# A minibinder against a Spirochaetales zinc/iron-chelating domain-containing protein

The target is a zinc/iron-chelating domain-containing protein from Spirochaetales, or possibly one domain of it.

Target sequence: MNSEPFYKDGLCFSCTRCSHCCKDEPGIVLLSEQELQDLAKETNLSVEEFTVTYCRWVEKEDGKEYLSLREKSNYDCIFWRSGGCVVYNARPVQCRTYPFWTHLLTDEQTWNKRAEECPGMNKGTVHTKEEIELQLNQYKNRDLICRTWRLQ

Starting binder sequence: QSARERRRRLREAFREELRREYGDEVDELMDLYDNLVFLVERYPGNEEGLRELFERIEERQGEQGVISPATLRRFFERALEQLRRQ

Structure prediction before any mutation:
């Protein structure tokens, strides 16, 4: 409790709509049920059509499979285009909370290394410690669609 | 436990059947199958709606050129039958 995070006085960030900030892992954007519904609405598709067109299943180390957006062959998000994300208004929590992710907030060196690739980091609006931690909680508390190949 | 193991074995047997007929396309077809399993479990009761969806997907795939419309049509009917067995 005595050590405060390096971001105790806040961090600057404003989104520049580049594809580099849309992924927790290369080519993987995990979805909750609400996010699936919101994306389907944004693209004017039924949930069924959106799922079969834009989604795939990813197995994580916990032995469960999670629903993810598909990626392009170069591992960019399937919704990235030269003008940015075409579903920006319906971005999943993963994308909306970038760059305030646990592994990027480990220490200042890690944060600044990512800032070399992301032009919106260390610029723009100040996000307070409290705002940053709220976004970390939103990310951690996602109700992700998952399943196993077992009866539960 | 046996029902879980049965489902896994049925999926793998289905994958082997598809590999014999469709070769290297089997991985993409199995991604589609896994999506269908989710949709039937989460949104049950609309086989006709799923059929209409597959028809629209066939039209899009034909434009992209990866898997032929005829292959997708045969796959979808086999996938629906496989799901009814589960």
């Amino acid at each position: 409790m005595n050590s405060e995070p390096f971001y105790k006085d806040g961090l600057c960030f404003s989104c520049t709509r580049c594809s580099h900030c849309c992924k927790d892992e290369p080519g993987i954007v995990l979805l909750s049920e609400q996010e699936l519904q919101d994306l389907a609405k944004e693209t004017n598709l039924s949930v069924e059509e959106f799922t079969v067109t834009y989604c795939r299943w990813v197995e994580k180390e916990d032995g469960k499979e999670y629903l993810s957006l598909r990626e392009k062959s170069n591992y960019d998000c399937i919704f990235w285009r030269s003008g940015g994300c075409v579903v920006y208004n319906a971005r999943p929590v993963q994308c909306r909370t970038y760059p305030f992710w646990t592994h990027l907030l480990t220490d200042e060196q890690t944060w600044n290394k990512r800032a070399e690739e992301c032009p919106g980091m260390n610029k723009g609006t100040v996000h307070t410690k409290e705002e940053i931690e709220l976004q970390l909680n939103q990310y951690k508390n996602r109700d992700l669609i998952c399943r196993t190949w077992r009866l539960q | 436990q046996s029902a879980r193991e049965r489902r896994r074995r049925l999926r793998e047997a289905f994958r082997e059947e598809l590999r014999r007929e469709y070769g290297d396309e089997v991985d993409e077809l199995m991604d589609l199958y896994d999506n269908l399993v989710f949709l039937v479990e989460r949104y049950p009761g609309n086989e006709e709606g799923l059929r209409e969806l597959f028809e629209r997907i066939e039209e899009r795939q034909g434009e992209q050129g990866v898997i032929s419309p005829a292959t997708l049509r045969r796959f979808f009917e086999r996938a629906l039958e496989q799901l009814r067995r589960q």

All structures and binding effects described here are computed predictions, and nothing has been measured.

## Helix 1 and the neighborhood of target Trp149

The first variant makes the swap Arg4Tyr in the starting binder, and predicted binding is essentially unchanged. Arg4, near the beginning of helix 1, only grazes target Trp149. The tyrosine rests against that tryptophan, and the two residues form a hydrogen bond between their backbones. The closer contact brings no evident gain, so the starting design remains the current lead.

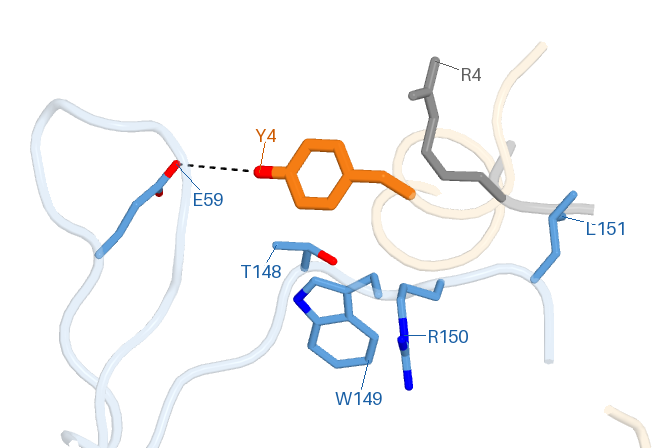
Arg4Tyr, with the old side chain in gray, the new one in orange, and target residues including Thr148, Trp149 and Arg150 in blue. Each close-up shows one of several predicted models, with close polar atoms joined by dashes; the text follows the consensus of the predictions, so the two can differ.

## Helices 2 and 3 along the target helix and strand

With Leu36Glu/Leu53Phe, predicted binding is weaker. Binder Leu53, on helix 3, lies against Glu48, Glu49 and Val52 of a target helix, while Leu36, on helix 2, has no consistent contact with the target. The variant cannot be placed reliably, so its new contacts are unknown. Phenylalanine may be too bulky at position 53, or a charge at 36 may unsettle the binder's own fold.

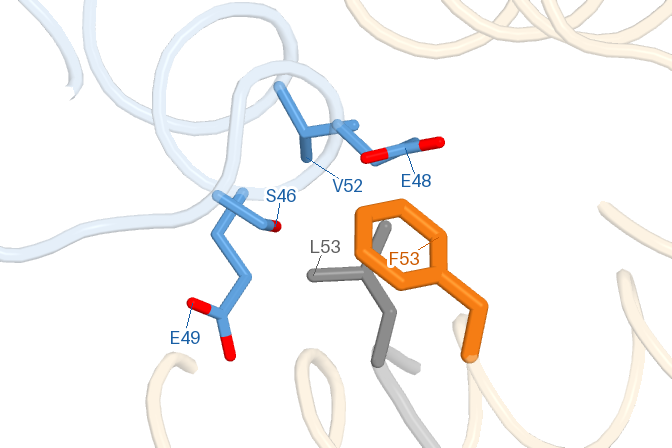
Leu53Phe beside target Ser46, Glu48, Glu49 and Val52.

Asn35Glu makes predicted binding much weaker. From helix 2, Asn35 hydrogen bonds to the backbone of target Thr51 and Cys55 and to target Trp57, while fitting against Thr51 and Val52. Its amide can both donate and accept hydrogen bonds, whereas glutamate is longer, charged and only an acceptor. No dependable model of the complex emerges, probably because the carboxylate cannot satisfy the same partners.

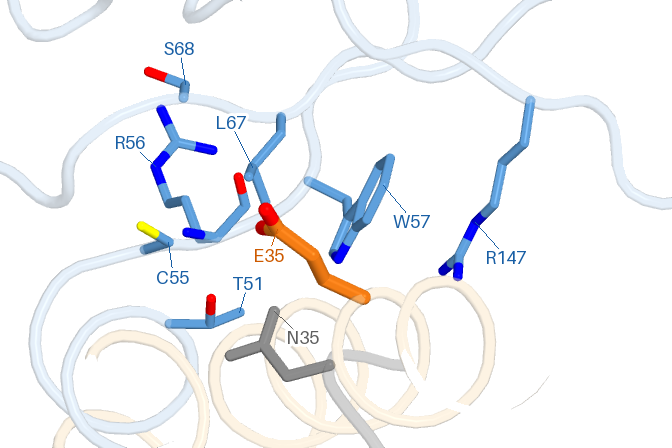
Asn35Glu, laid onto the earlier design's pose, near target Thr51, Cys55 and Trp57.

Predicted binding is also much weaker for Arg11Val/Asn35Leu. The helix 1 swap removes an arginine that leans on target Trp149. At position 35, leucine has roughly the shape of asparagine but no side-chain groups for hydrogen bonding, and the variant has no well-defined binding mode. Loss of the amide is a likely cause, given the previous result, although Arg11Val could contribute.

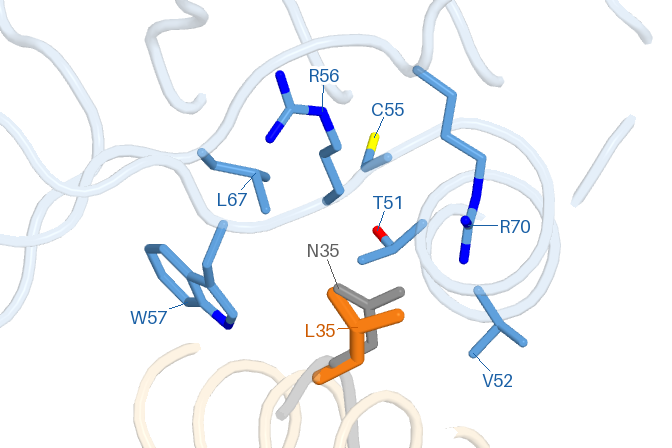
Asn35Leu among target Thr51, Val52, Cys55 and Trp57.

The pair Asp31Tyr/Leu36Phe weakens predicted binding. Neither helix 2 residue does much at the interface beforehand: Asp31 just brushes target Arg70, and Leu36 has no regular target partner. With both aromatic rings present, the binder's placement becomes uncertain. The contacts do not explain the loss, though both variants that replace Leu36 fare worse, which hints at a role within the binder.

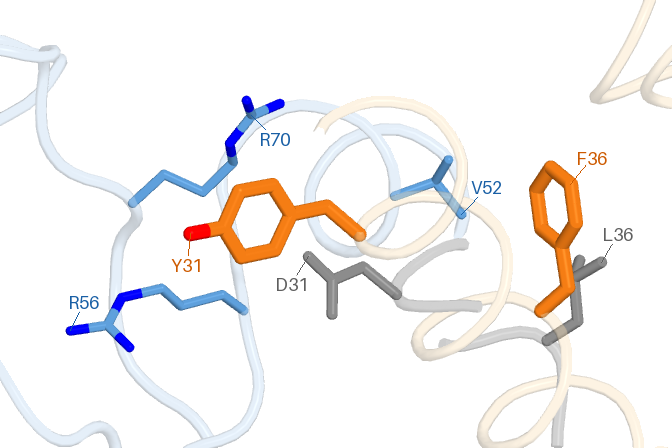
Asp31Tyr/Leu36Phe with target Val52, Arg56 and Arg70.

Leu32Gln/Arg42His gives much weaker predicted binding. On helix 2 of the current lead, Leu32 lightly touches target Val52 and Arg42 forms a salt bridge with target Glu33. Histidine is shorter and mostly neutral, so it would probably give up that bridge, while glutamine makes a small hydrophobic contact polar. There is no trustworthy pose for the variant, and the two effects cannot be separated.

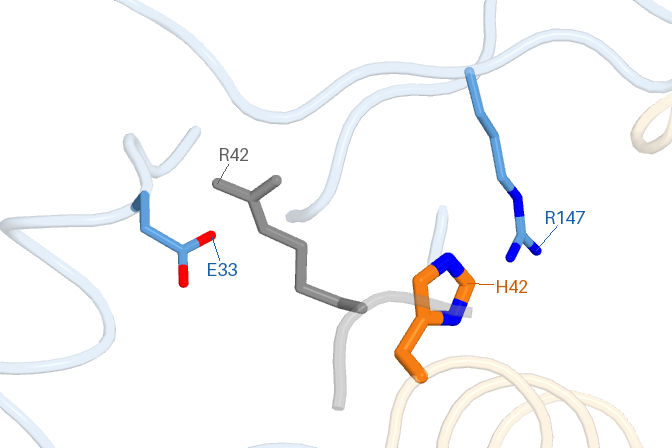
Arg42His, superimposed on the earlier design's pose, with target Glu33 and Arg147.

## The patch around target Trp57, Arg147 and Trp149

Arg4Glu/Asp34Gly strengthens predicted binding and becomes the current lead. Asp34, on helix 2, has mixed surroundings: it lies against target Trp57 and Trp149 and makes a salt bridge and a backbone hydrogen bond with Arg147, but it also sits near the negative charge of target Glu65. Glycine keeps only faint contact with Trp57 and Arg147. Binder residue 4 trades a glancing contact with target Trp149 for one with Asp62.

The binder also shifts. Its Arg8 and Arg11 gain salt bridges to target Glu59, and Arg11 settles against Glu65, while binder Tyr43 loses its hydrogen bond to target Glu33. The benefit may come from this new seating of helix 1, but neither swap can be credited alone.

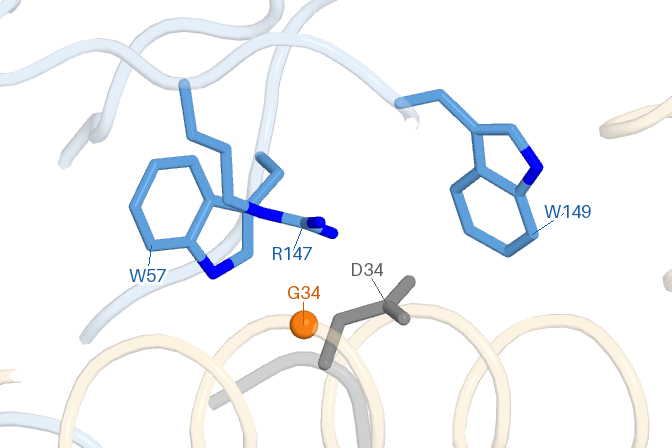
Asp34Gly next to target Trp57, Arg147 and Trp149.

Adding Arg7Tyr/Phe14Ile to the current lead leaves predicted binding weaker. On helix 1, Arg7 lies along target Thr148 and Leu151, whereas tyrosine hydrogen bonds to target Glu65 and Trp149 and covers the stretch from Arg147 to Trp149. Isoleucine at 14 still meets Trp149, as the phenylalanine does.

Elsewhere, binder Tyr43 recovers its bond to target Glu33, binder Leu50 takes over from Tyr43 against target Glu48, and the salt bridge from binder Glu28 to target Arg70 disappears. That lost bridge or the missing ring at 14 may outweigh the gains, but the contacts give no clear answer.

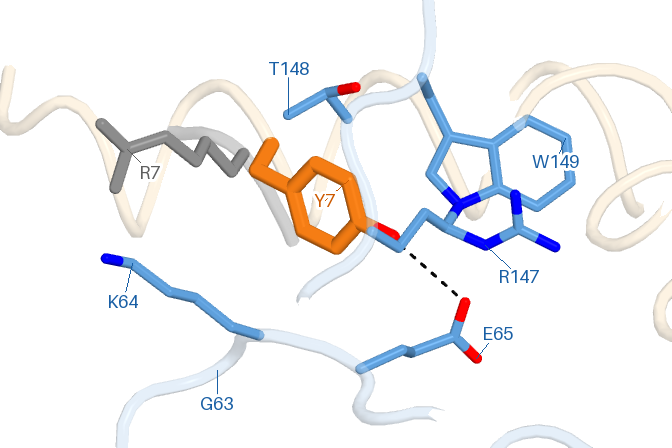
Arg7Tyr, with the old binder laid onto the new pose, near target Glu65, Arg147, Thr148 and Trp149.

For Gly34Glu/Arg56Tyr, predicted binding is stronger, and both swaps join Glu4 in the current lead. Binder Glu34 rests on target Trp57 and restores a salt bridge to Arg147, although it too is near target Glu65. On helix 3, residue 56 exchanges a salt bridge with target Glu49 for ring packing against Glu49 and Val52 and a hydrogen bond to Thr53.

The pose moves again, and binder Asp31 pairs with target Arg70. Binder Arg11 leaves target Glu59 and Glu65 and approaches the like charge of Arg147, while binder Phe14 comes off Trp149. Glutamate's extra reach may suit this patch better than aspartate does, or the tyrosine may supply the gain by covering more of the target helix.

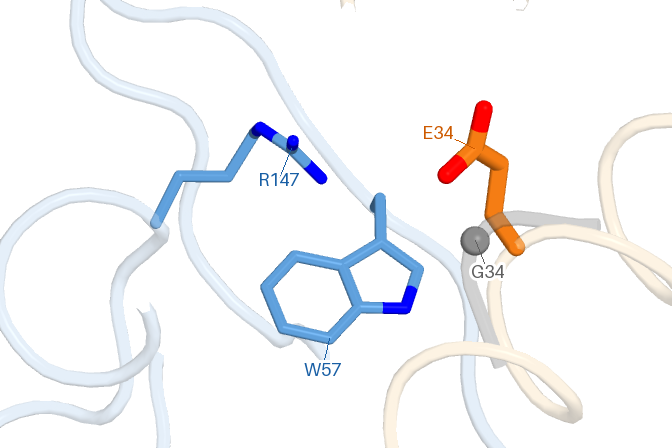
Gly34Glu with target Trp57 and Arg147.

## The center of the interface and its flanks

Leu39Met/Tyr56Ser leads to far weaker predicted binding. Binder Leu39, on helix 2, fits against target Glu48 and Thr51, and Tyr56 spans target Glu49, Val52 and Thr53. Methionine is longer and more flexible than leucine, and serine offers little of tyrosine's surface. The variant has no convincing docked arrangement, and either swap could have loosened the fit along the target helix.

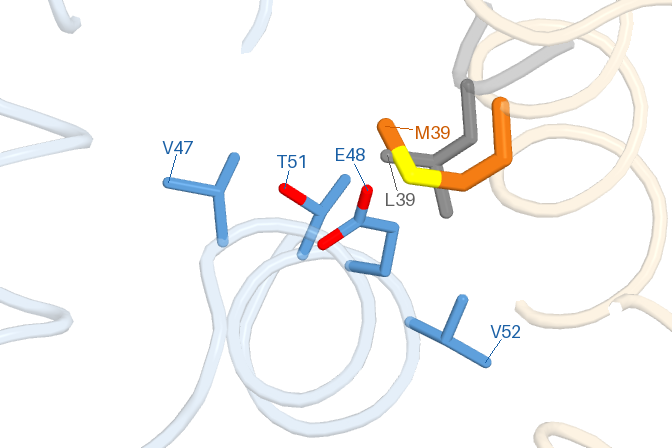
Leu39Met beside target Val47, Glu48, Thr51 and Val52.

With Arg7Met/Asn35Gln, predicted binding is again much weaker. Binder Arg7 touches target Leu151 in the current lead, and Asn35 retains its hydrogen bonds to target Thr51, Cys55 and Trp57. Glutamine keeps the amide but carries it one methylene farther out, and the complex is no longer modelled with confidence. Arg7Met may play a part, but the swaps at 35 together suggest that the site needs both the amide and its short reach.

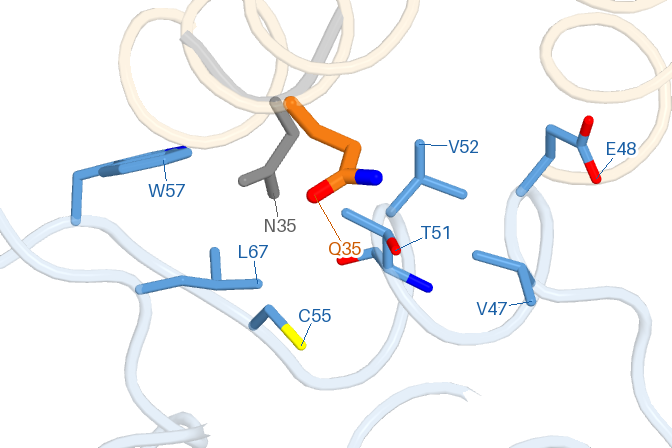
Asn35Gln, placed on the earlier design's pose, among target Thr51, Val52, Cys55 and Trp57.

Leu53Ala makes predicted binding stronger and is carried forward. Alanine stays against target Glu48 and Glu49 but gives up the leucine's contact with Val52. Nearby, binder Leu39 reaches target Val47, and binder loop residues Tyr43 and Asn46 gain hydrogen bonds to target Gln37 and Glu48, respectively. In exchange, binder Arg7 leaves target Leu151, and binder Tyr56 loses its Val52 contact and Thr53 hydrogen bond.

Here the gain belongs to a single swap. A smaller side chain plausibly lets the surrounding binder surface settle onto the target helix, which would also fit the poorer showing of the variant containing Phe53.

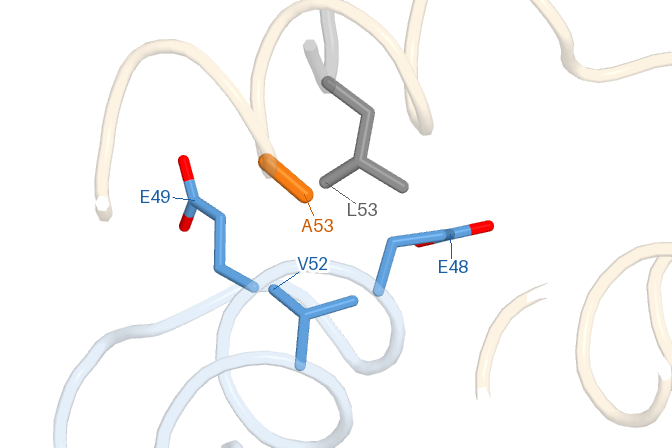
Leu53Ala facing target Glu48, Glu49 and Val52.

Predicted binding becomes much weaker with Phe38Pro. The binder's phenylalanine projects from helix 2 into a hydrophobic patch formed by target Leu36, Trp57 and Ile145. Proline cannot fill the same space, and it lacks the backbone NH that a regular helix needs. Lost packing and a distorted helix could both explain why the variant has no reliable pose.

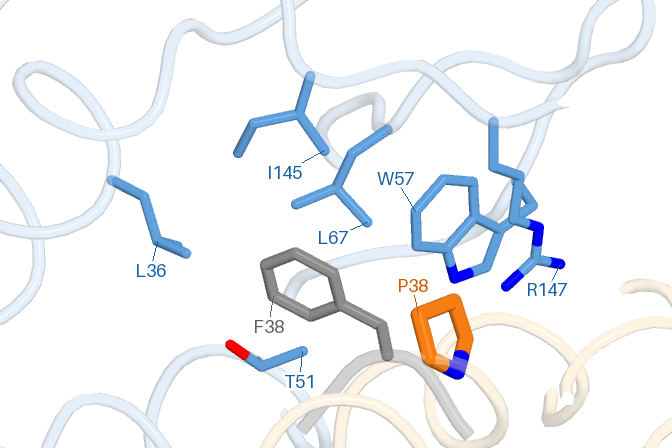
Phe38Pro, overlaid on the earlier design's pose, with target Leu36, Trp57 and Ile145.

The variant Arg8Met/Leu39Ile has far weaker predicted binding. Binder Arg8 has no persistent target contact at this stage, and methionine picks up target Trp149 and Arg150. Isoleucine at 39 keeps target Glu48 and Thr51 but misses Val47. Binder Tyr43 also loses its bond to target Gln37, and binder Leu50 separates from target Glu48. Isoleucine branches closer to the backbone than leucine, so a poorer fit here may cost more than the methionine adds.

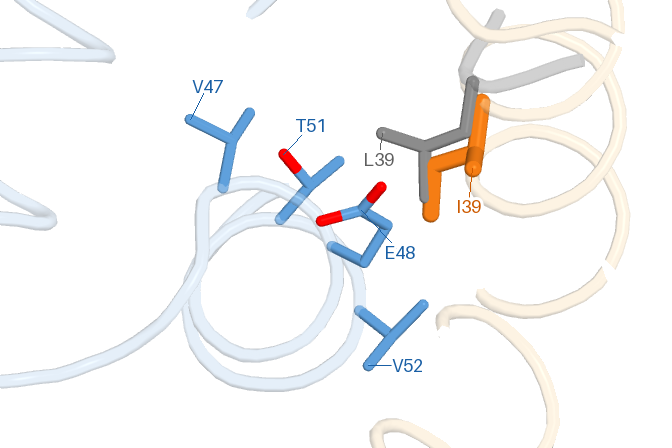
Leu39Ile with target Val47, Glu48, Thr51 and Val52.

Glu52Arg leaves predicted binding about where it was, and the swap is not kept. This helix 3 position only skims target Glu49, whichever residue it holds. A positive charge near that glutamate might be expected to help, but no salt bridge appears, perhaps because the side chain lies too far toward solvent.

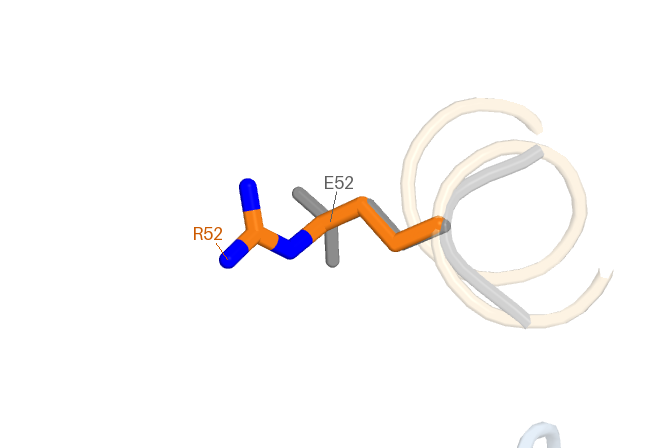
Glu52Arg, with no target residue near enough to be drawn.

Much weaker predicted binding follows from Arg7Ile/Leu39Val. Binder residue 7 goes from a slight contact with target Trp149 to packing against Leu151. Valine at 39, like isoleucine, holds target Glu48 and Thr51 but not Val47. The Tyr43 bond to target Gln37 and the Leu50 contact with target Glu48 disappear again, as does the packing of binder Arg42 against target Glu33.

Binder Asn35 gains contact with target Val52 and binder Arg60 bonds to target Tyr54, while binder Glu52 approaches the like charge of target Glu49. The losses shared with the isoleucine variant point toward position 39, although neither variant isolates it.

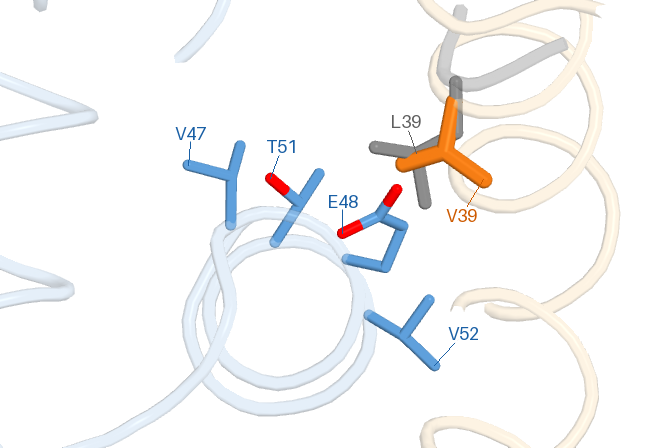
Leu39Val near target Val47, Glu48, Thr51 and Val52.

Leu39Arg/Asn46Arg greatly weakens predicted binding. Both original binder residues engage target Glu48, Leu39 by packing and Asn46 by a hydrogen bond, so arginines could look complementary. However, Leu39 also sits against target Val47 and Thr51, where a long, charged side chain probably fits badly. The variant's position on the target is too uncertain to assign new contacts.

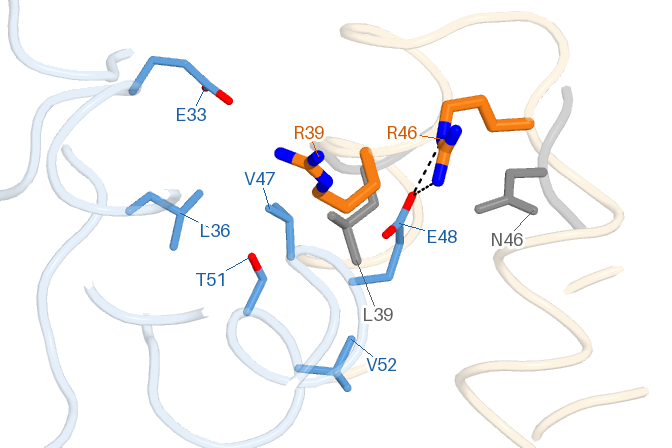
Leu39Arg/Asn46Arg with target Glu33, Val47, Glu48 and Thr51.

## The rim of the interface

Glu4Asp makes no appreciable difference to predicted binding, so the current lead keeps Glu4. The glutamate only just reaches target Thr148, while aspartate lies against Trp149. As with tyrosine earlier, extra contact from this end of helix 1 seems to matter little.

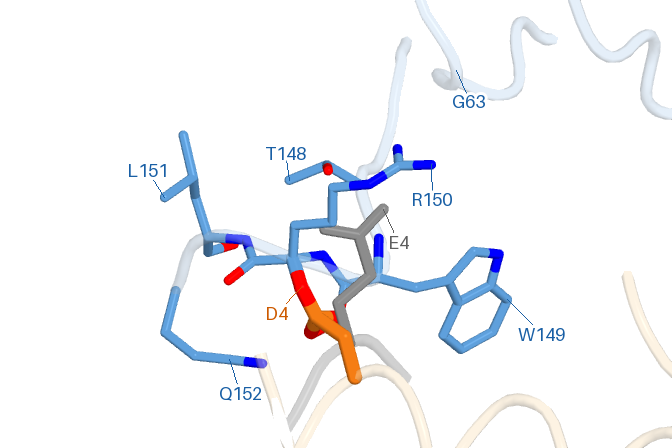
Glu4Asp beside target Thr148, Trp149 and Arg150.

With Glu28Asp/Glu41Leu, predicted binding is much the same, and the current lead stands. Neither helix 2 position has a lasting target contact before or after. Binder Tyr43 loses its hydrogen bond to target Gln37 at no evident cost, which suggests that this bond alone does not explain the large losses in the Ile39 and Val39 variants.

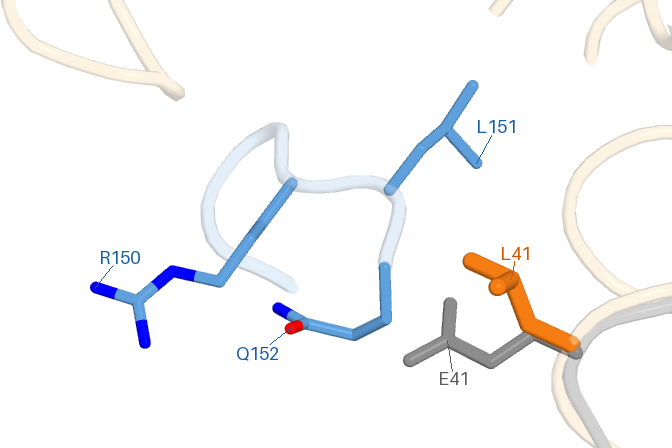
Glu41Leu with target Arg150, Leu151 and Gln152.

## The whole interface

The best design overall carries Arg4Glu/Asp34Glu/Leu53Ala/Arg56Tyr relative to the start. Its predicted binding is much stronger than that of the starting binder, and its interface is modelled with confidence.

Final binder sequence: QSAEERRRRLREAFREELRREYGDEVDELMDLYENLVFLVERYPGNEEGLREAFEYIEERQGEQGVISPATLRRFFERALEQLRRQ

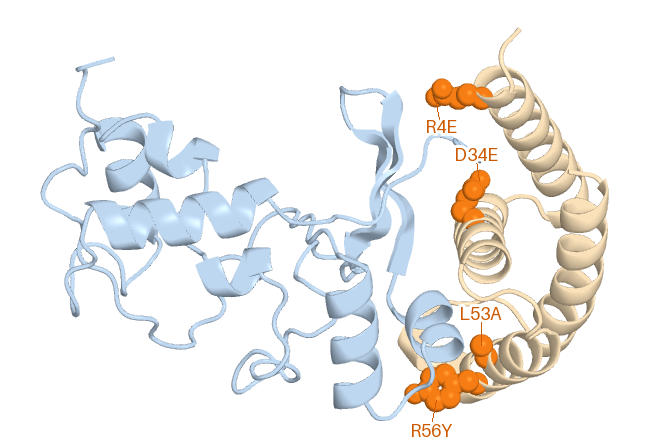
The final complex, with the target in pale blue, the binder in pale orange, and side chains that differ from the start as orange spheres.

The predictions favor a binder anchored by helix 2. Position 35 wants asparagine, whose short amide bonds to target Trp57 and the backbone of Thr51 and Cys55. Position 38 suits a phenylalanine ring against target Leu36, Trp57 and Ile145. Position 39 appears to prefer leucine against target Val47, Glu48 and Thr51, although every replacement there comes with a second swap.

Around this core, the favored design pairs Arg42 with target Glu33, Glu34 with target Arg147 and Arg11 with target Glu65, while the binder's Tyr43 and Asn46 add hydrogen bonds from the loop. Position 34 seems more adaptable, since glycine also features in an improved variant. On helix 3, the predictions favor a small residue, alanine, at 53, flanked by Leu50, Tyr56 and Ile57 lying along the target helix.

The predictions argue against changing the length or chemistry of Asn35 and against proline at 38. With less certainty, they disfavor beta-branched, longer or charged side chains at 39, bulk at 53, and replacing binder Leu36 or Arg42. The substitutions tried on their own at 4 and 52, and together at 28 and 41, change little, so a close fit at the center appears to count for more than extra contacts at the rim.